# A nanobody against a fibronectin type-III domain

The starting design was a nanobody (VHH) set against the strands of a fibronectin type-III domain-containing protein from Boreoeutheria.

Target sequence: MASLFPGVTDPSAPPAPANLQLANSTVNSDGTVTVTIAWDLPEEPDIPVHHYKVFWSWTVSNKSLVPTKKKRRKTTDGLQNFVILERLQPDYDYTVELQAITYWGQTRLKSAKVSLHFTSPHPTNYSK

Starting design: QVQLVESGGGLVQAGGSLRLSCAASGRTFNDEAMGWFRQAPGKEREFVAVVDEIGFQTDYAHSVKGRFTISRDNAKNTVYLQMNSLKPEDTAVYYCAVLEDIDDRDEFDYWGQGTQVTVSS

Co-folded model of the target and the binder:
């Protein structure tokens, strides 16, 4: 039904990534967290995705100060449908954003961003 | 702590050339859009050049287009600014910066110490 949009103004831009999800979350022995974020690759893109930009952010609170937002970025190959993010802090609320990047000739095209929110796990009982 | 170090500045005569380098320590450039900015004495910092995370798309301030070339070597975690046909008005401290995206020139996460470029007439 909605697949027919005659006159779409930017048909070469990649579609927004679908089904962004938290696939795995592990507390490491040093207390940091490793997560696997996954999504679906586009089925029939007009132009192959060159790479994905992955952003993740969290807010660090200091009791006496304005909370500080931290942000990191990573890229993945356009054929990859997952990314592993390392050295996350436990017990933090994270926002992950994902965006596909293509190149049409010399033009860089970007999908809309999609978002995922999760709370990283707490390391309980890791010392006996 | 400063993660970016600019180098390659100096004194040069008008019409000359310089190549600036910006090296990262403790973090890779492979995932980051990068830019060069400059600030002359008594003036506000201004945009010079930007390159996307893979080195493919670039953009330049009108005043340097055709004379300056930004490039990157992700294997060395280094971004470069080749400055040709230098003019006295190019005299400034040059800074490299990490940007969220090539289109977000006012939002940068990190800022280098700067390297002085002086162009004599």
């Amino acid at each position: 039904m909605a697949s027919l949009f005659p006159g779409v103004t930017d048909p070469s831009a990649p579609p927004a990534p679908a089904n962004l999800q938290l696939a795995n979350s592990t507390v490491n022995s040093d207390g940091t967290v490793t997560v696997t974020i996954a999504w679906d690759l586009p089925e029939e893109p007009d132009i192959p995705v060159h790479h994905y930009k992955v952003f993740w952010s969290w807010t660090v609170s200091n009791k006496s100060l304005v909370p500080t937002k931290k942000k990191r970025r990573k890229t993945t190959d356009g054929l990859q449908n997952f990314v592993i993010l390392e050295r996350l802090q436990p017990d933090y609320d994270y926002t992950v954003e994902l965006q596909a990047i293509t190149y049409w000739g010399q033009t860089r095209l970007k999908s809309a961003k999609v978002s995922l929110h999760f709370t990283s796990p707490h390391p309980t009982n890791y010392s006996k | 702590q400063v993660q970016l170090v600019e180098s390659g500045g100096g004194l040069v005569q008008a019409g000359g050339s310089l190549r600036l380098s910006c090296a990262a320590s403790g973090r890779t450039f492979n995932d980051e859009a990068m830019g060069w900015f400059r600030q002359a004495p008594g003036k506000e910092r201004e945009f010079v050049a930007v390159v996307d995370e893979i080195g493919f798309q670039t953009d330049y301030a009108h005043s340097v287009k055709g004379r300056f070339t930004i490039s990157r070597d992700n294997a060395k975690n280094t971004v470069y600014l080749q400055m040709n046909s230098l003019k006295p008005e190019d005299t400034a401290v040059y800074y490299c910066a990490v940007l969220e995206d090539i289109d977000d020139r006012d939002e940068f996460d990190y800022w280098g110490q700067g390297t002085q470029v002086t162009v004599s007439s």

Numbering is sequential along each chain and follows no antibody scheme. Nothing was measured: all structures and outcomes came from computational prediction.

The binder presented acidic loops to a basic surface. Its E32 in CDR1, D52 and E53 in CDR2, and E100, D101, D103 and D109 in CDR3 formed salt bridges among target K53, K71, R73, R108, K110 and K113. Binder I54 and F56 rested against target Y103.

## CDR1 and the patch around target Y103

The first design, N30S in CDR1, was favored by the calculation and became the template, the best design so far and the basis for further mutations. Neither asparagine nor serine held a steady contact with the target, so the contacts did not explain the gain.

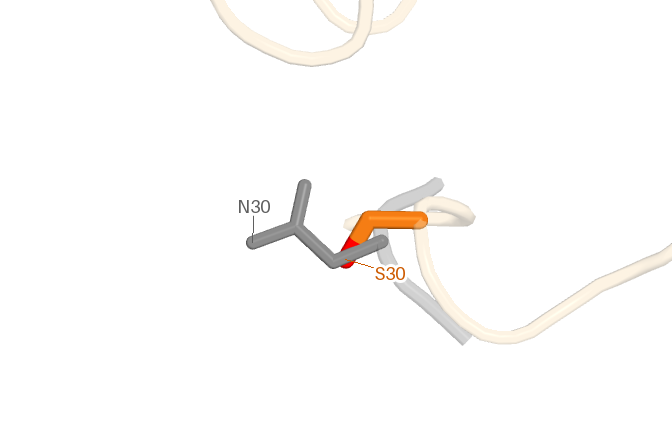
N30S, with the old side chain gray and the new one orange; target residues, blue in close-ups, are too distant to appear here. Throughout, dashed lines are the polar contacts of just the one model drawn; the text goes by what most predictions agree on, which may be fewer bonds.

The calculation favored I54M in CDR2, and it was kept. Isoleucine had packed against target H50, H51 and Y103; methionine retained these and reached T75. Its longer, flexible side chain probably fitted the patch more closely.

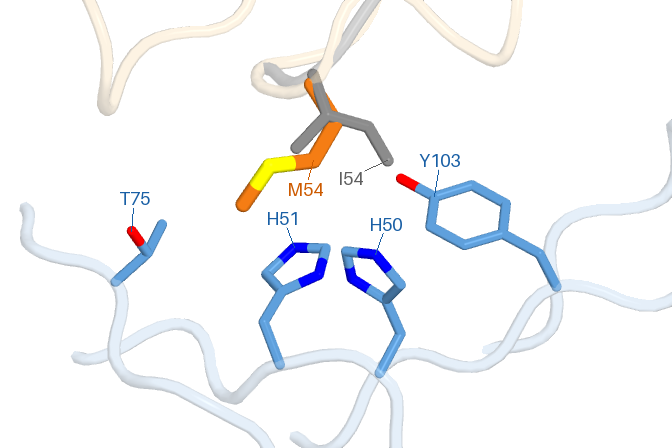
I54M beside target H50, H51, T75 and Y103.

F56I/Q57A, also in CDR2, was favored and joined the template. Binder position 56 stayed on target Y103 while exchanging H50 for Q106, and alanine met target R108 as glutamine had. Binder D52 gained packing against Y103. Smaller side chains may have let the loop settle, though neither mutation was tested alone.

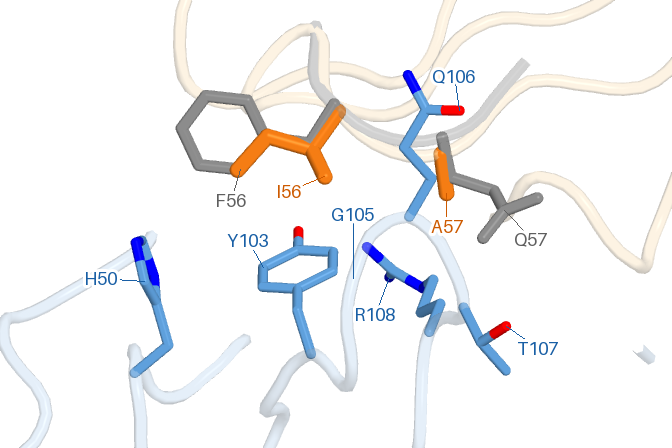
F56I/Q57A with target H50, Y103, Q106 and R108.

## The loops facing target R73, R108 and K110

M54Q/E100W/D103K was disfavored, leaving the template unchanged. Glutamine lost the contact with target T75. In CDR3, tryptophan packed against target F55, K71 and R73 but gave up the glutamate's salt bridges, while lysine replaced a bridge to target K110 with a like-charge pairing. Lost charge complementarity was a likely cause, but no single mutation could be blamed.

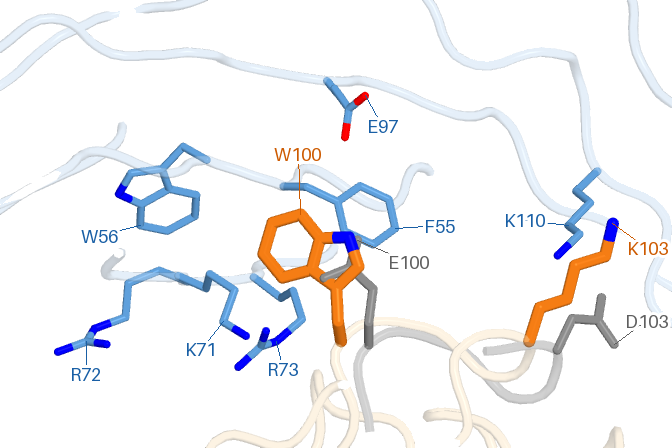
E100W and D103K with target F55, K71, R73 and K110.

E32D in CDR1 made little difference to the calculation and was not kept. The shorter acid still formed a salt bridge with target R73, suggesting that either length served.

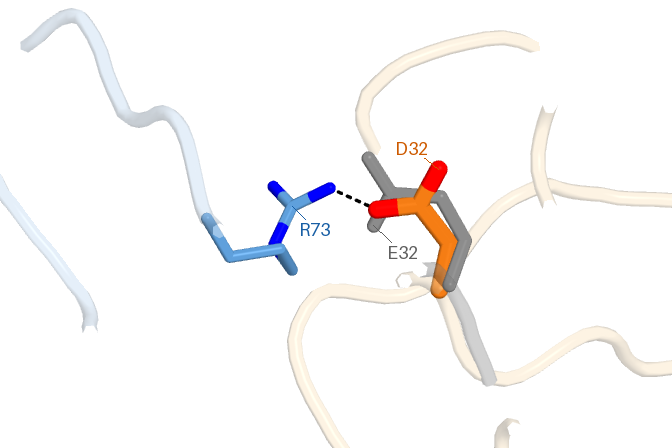
E32D beside target R73.

I102M in CDR3 was neither favored nor disfavored, so isoleucine stayed. Both side chains lay against target R108, whose hydrocarbon stem can accept nonpolar neighbors.

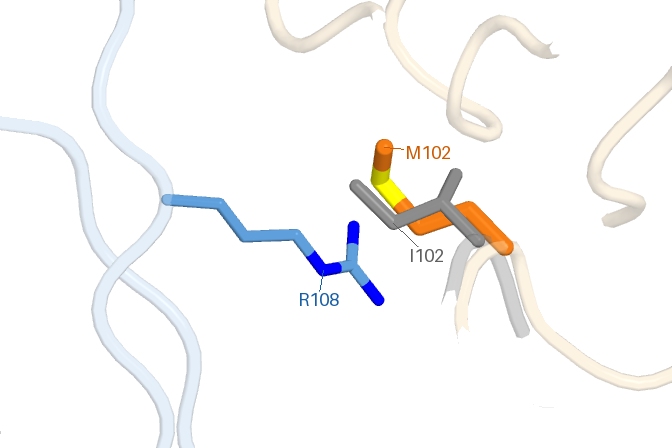
I102M beside target R108.

E32D/D104E came out level with the template and was set aside. Aspartate again preserved the bridge to target R73, and neither acid at CDR3 position 104 engaged the target steadily.

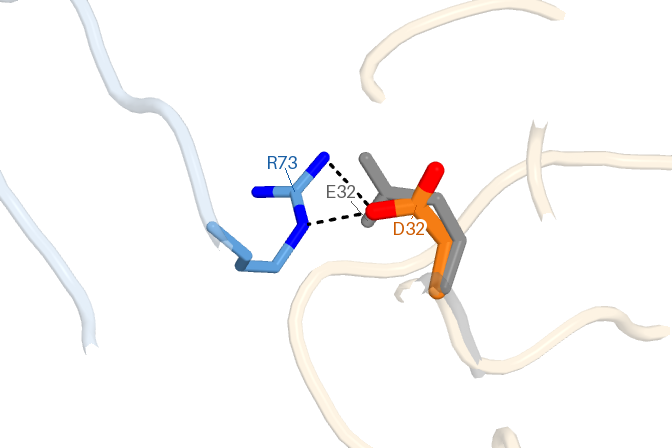
The E32D mutation of this design, with target R73.

The calculation strongly disfavored S30K/D101R/I102L, and it was discarded. Binder D101 had bridged target K53, R108 and K110; arginine lost those partners and sat near the like charge of target K71. Binder L102 only grazed R108, K30 had no lasting contact, and the whole nanobody shifted. Charge reversal at 101 was the most plausible cause, although it was not isolated.

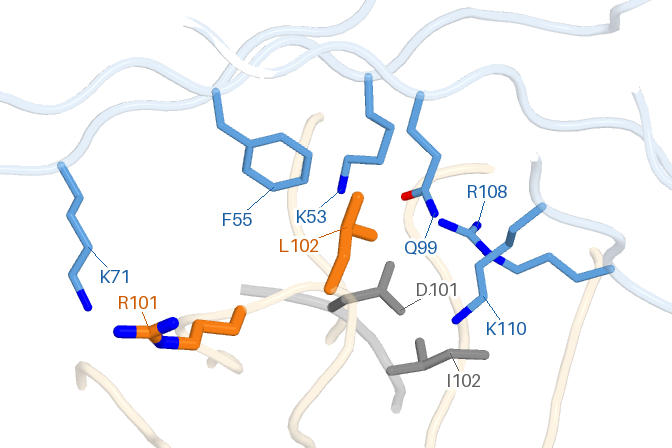
D101R and I102L with target K53, K71, R108 and K110.

## CDR2 and CDR3 across the strands

D52T/I56R/D109E was strongly disfavored and dropped. Threonine still touched target R108 but lacked the aspartate's salt bridge to it and hydrogen bond to Y103. The new arginine hydrogen-bonded to target H50, while binder M54 came away from H50 and Y103. Since binder E109 preserved the bridge to target R73, the trouble probably lay in CDR2.

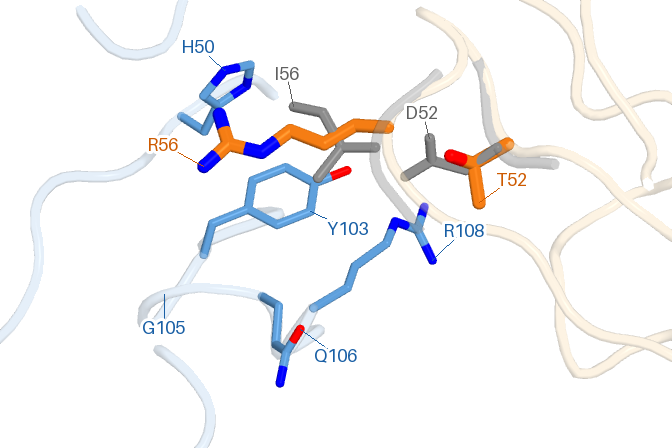
D52T and I56R with target H50, Y103, Q106 and R108.

V98I/L99I/D101L in CDR3 was heavily disfavored, and the template stood. Binder positions 98 and 99 had at most brushed target R73. Leucine at 101 made no steady contact in place of the aspartate's salt bridges, and binder E100 lost its backbone hydrogen bond to target K53. Together with the arginine design, this suggested that removing the acid at 101 was costly even without reversing its charge.

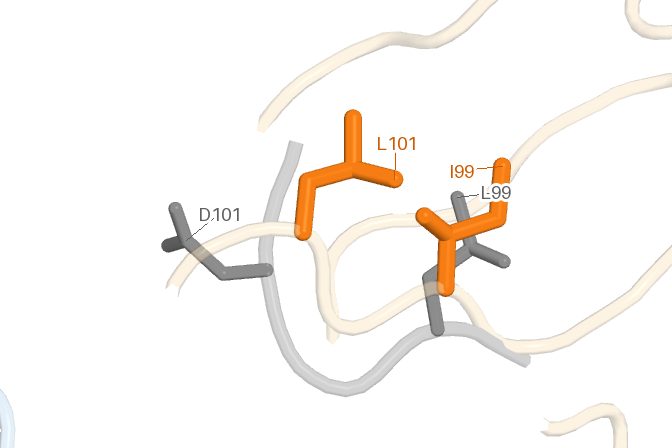
D101L and L99I, with the old binder laid onto the new pose and no target residue near enough to draw.

The calculation was indifferent to E107K in CDR3, which was not carried forward. The glutamate's salt bridge to target K71 disappeared, and lysine found no stable partner. This bridge seemed dispensable, perhaps because binder E100 also paired with K71.

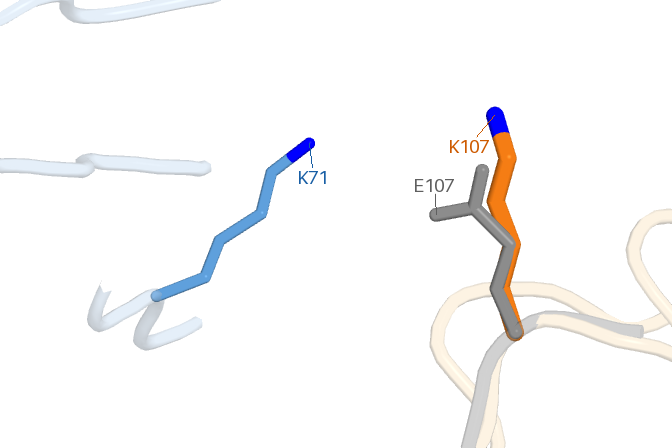
E107K with target K71.

E53Q in CDR2 was strongly disfavored and rejected. Glutamate had bridged target K53 and R108 and hydrogen-bonded to H51. Glutamine lost these interactions, although it still touched K53 and found a hydrogen bond to target T75. Because the two side chains are nearly the same size, this single mutation pointed to a need for the negative charge.

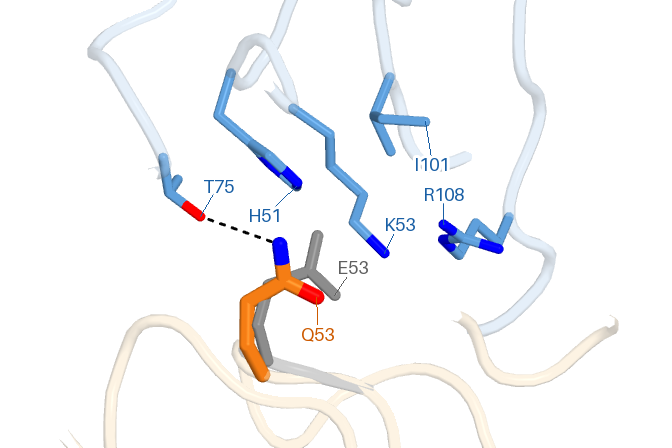
E53Q among target H51, K53, T75, I101 and R108.

With I102F, the calculation showed no clear preference, and isoleucine remained. Phenylalanine leaned on target R108 as isoleucine and methionine had, so this CDR3 position appeared to accept several nonpolar shapes.

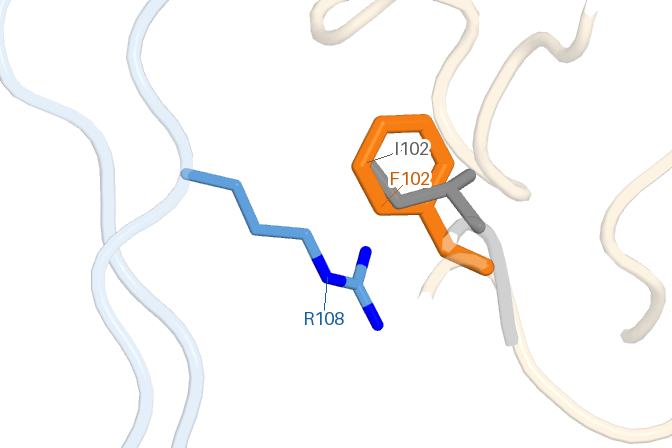
I102F beside target R108.

## Along target K71 to R73

E32S/E100K/D109N was disfavored and not retained. All three binder acids had formed salt bridges with target R73. Serine and asparagine scarcely reached it, and lysine made only a backbone hydrogen bond to it, also forfeiting the bridges to target K71 and K113. Stripping acids from this basic stretch probably explained the result, though their separate contributions were unknown.

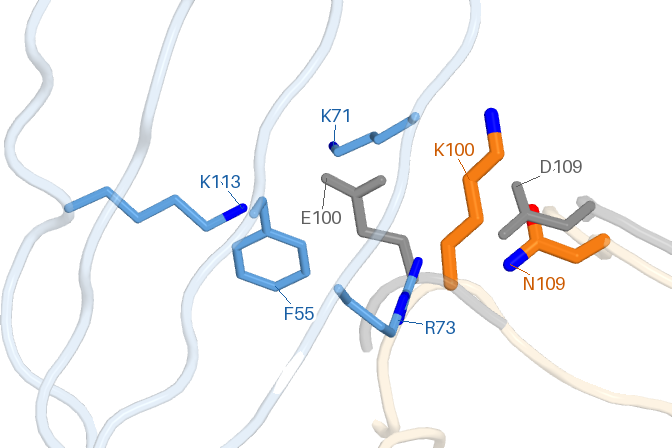
E100K and D109N with target F55, K71, R73 and K113.

R27M/F108V/Y110V was favored by the calculation and became the template. In CDR1, R27 had lain against target R72, putting two positive charges together; methionine had no steady target contact. Neither did CDR3 positions 108 and 110, before or after. Relief of repulsion may have helped, but an indirect effect of the valines could not be excluded. The gain came even though binder E100 lost its bridges to target K71 and K113.

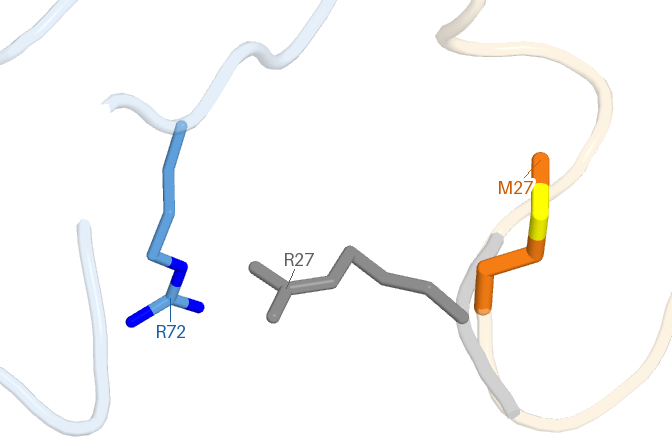
R27M with target R72.

## The whole interface

That design was the best overall. It carried R27M/N30S/I54M/F56I/Q57A/F108V/Y110V, was strongly favored over the start, and had a confidently predicted interface.

Final design: QVQLVESGGGLVQAGGSLRLSCAASGMTFSDEAMGWFRQAPGKEREFVAVVDEMGIATDYAHSVKGRFTISRDNAKNTVYLQMNSLKPEDTAVYYCAVLEDIDDRDEVDVWGQGTQVTVSS

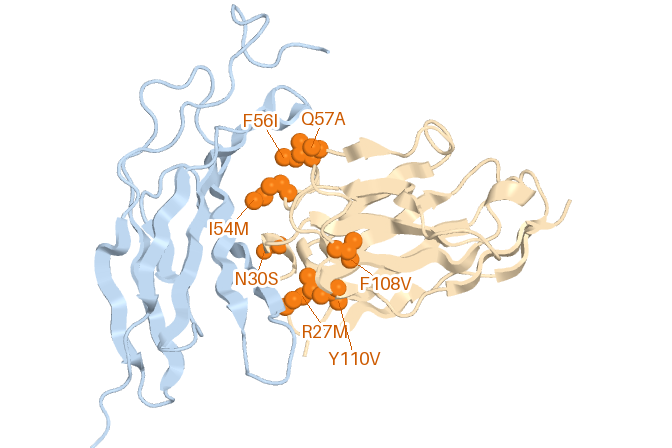
The final complex, with the target pale blue, the binder pale orange and side chains that differ from the start as orange spheres.

Against this target, the predictions favored acids placed where each could meet several basic side chains. The clearest case was binder E53, facing target K53 and R108. Combined mutations also supported binder D101 against target K53, R108 and K110, and binder D52 against target R108 and Y103. Binder E32, E100 and D109 served target R73 as a group, with either acid accepted at 32. Binder D103 paired with target K110, and binder D31, never varied, hydrogen-bonded to target T75.

Around target H50, Y103 and R108, the predictions favored nonpolar packing: methionine at binder position 54, isoleucine and alanine together at 56 and 57, and isoleucine, methionine or phenylalanine at 102. They argued against neutralizing the central acids or placing positive charges beside the target's lysines and arginines, although a lysine that stayed out of contact, as at binder position 107, was tolerated.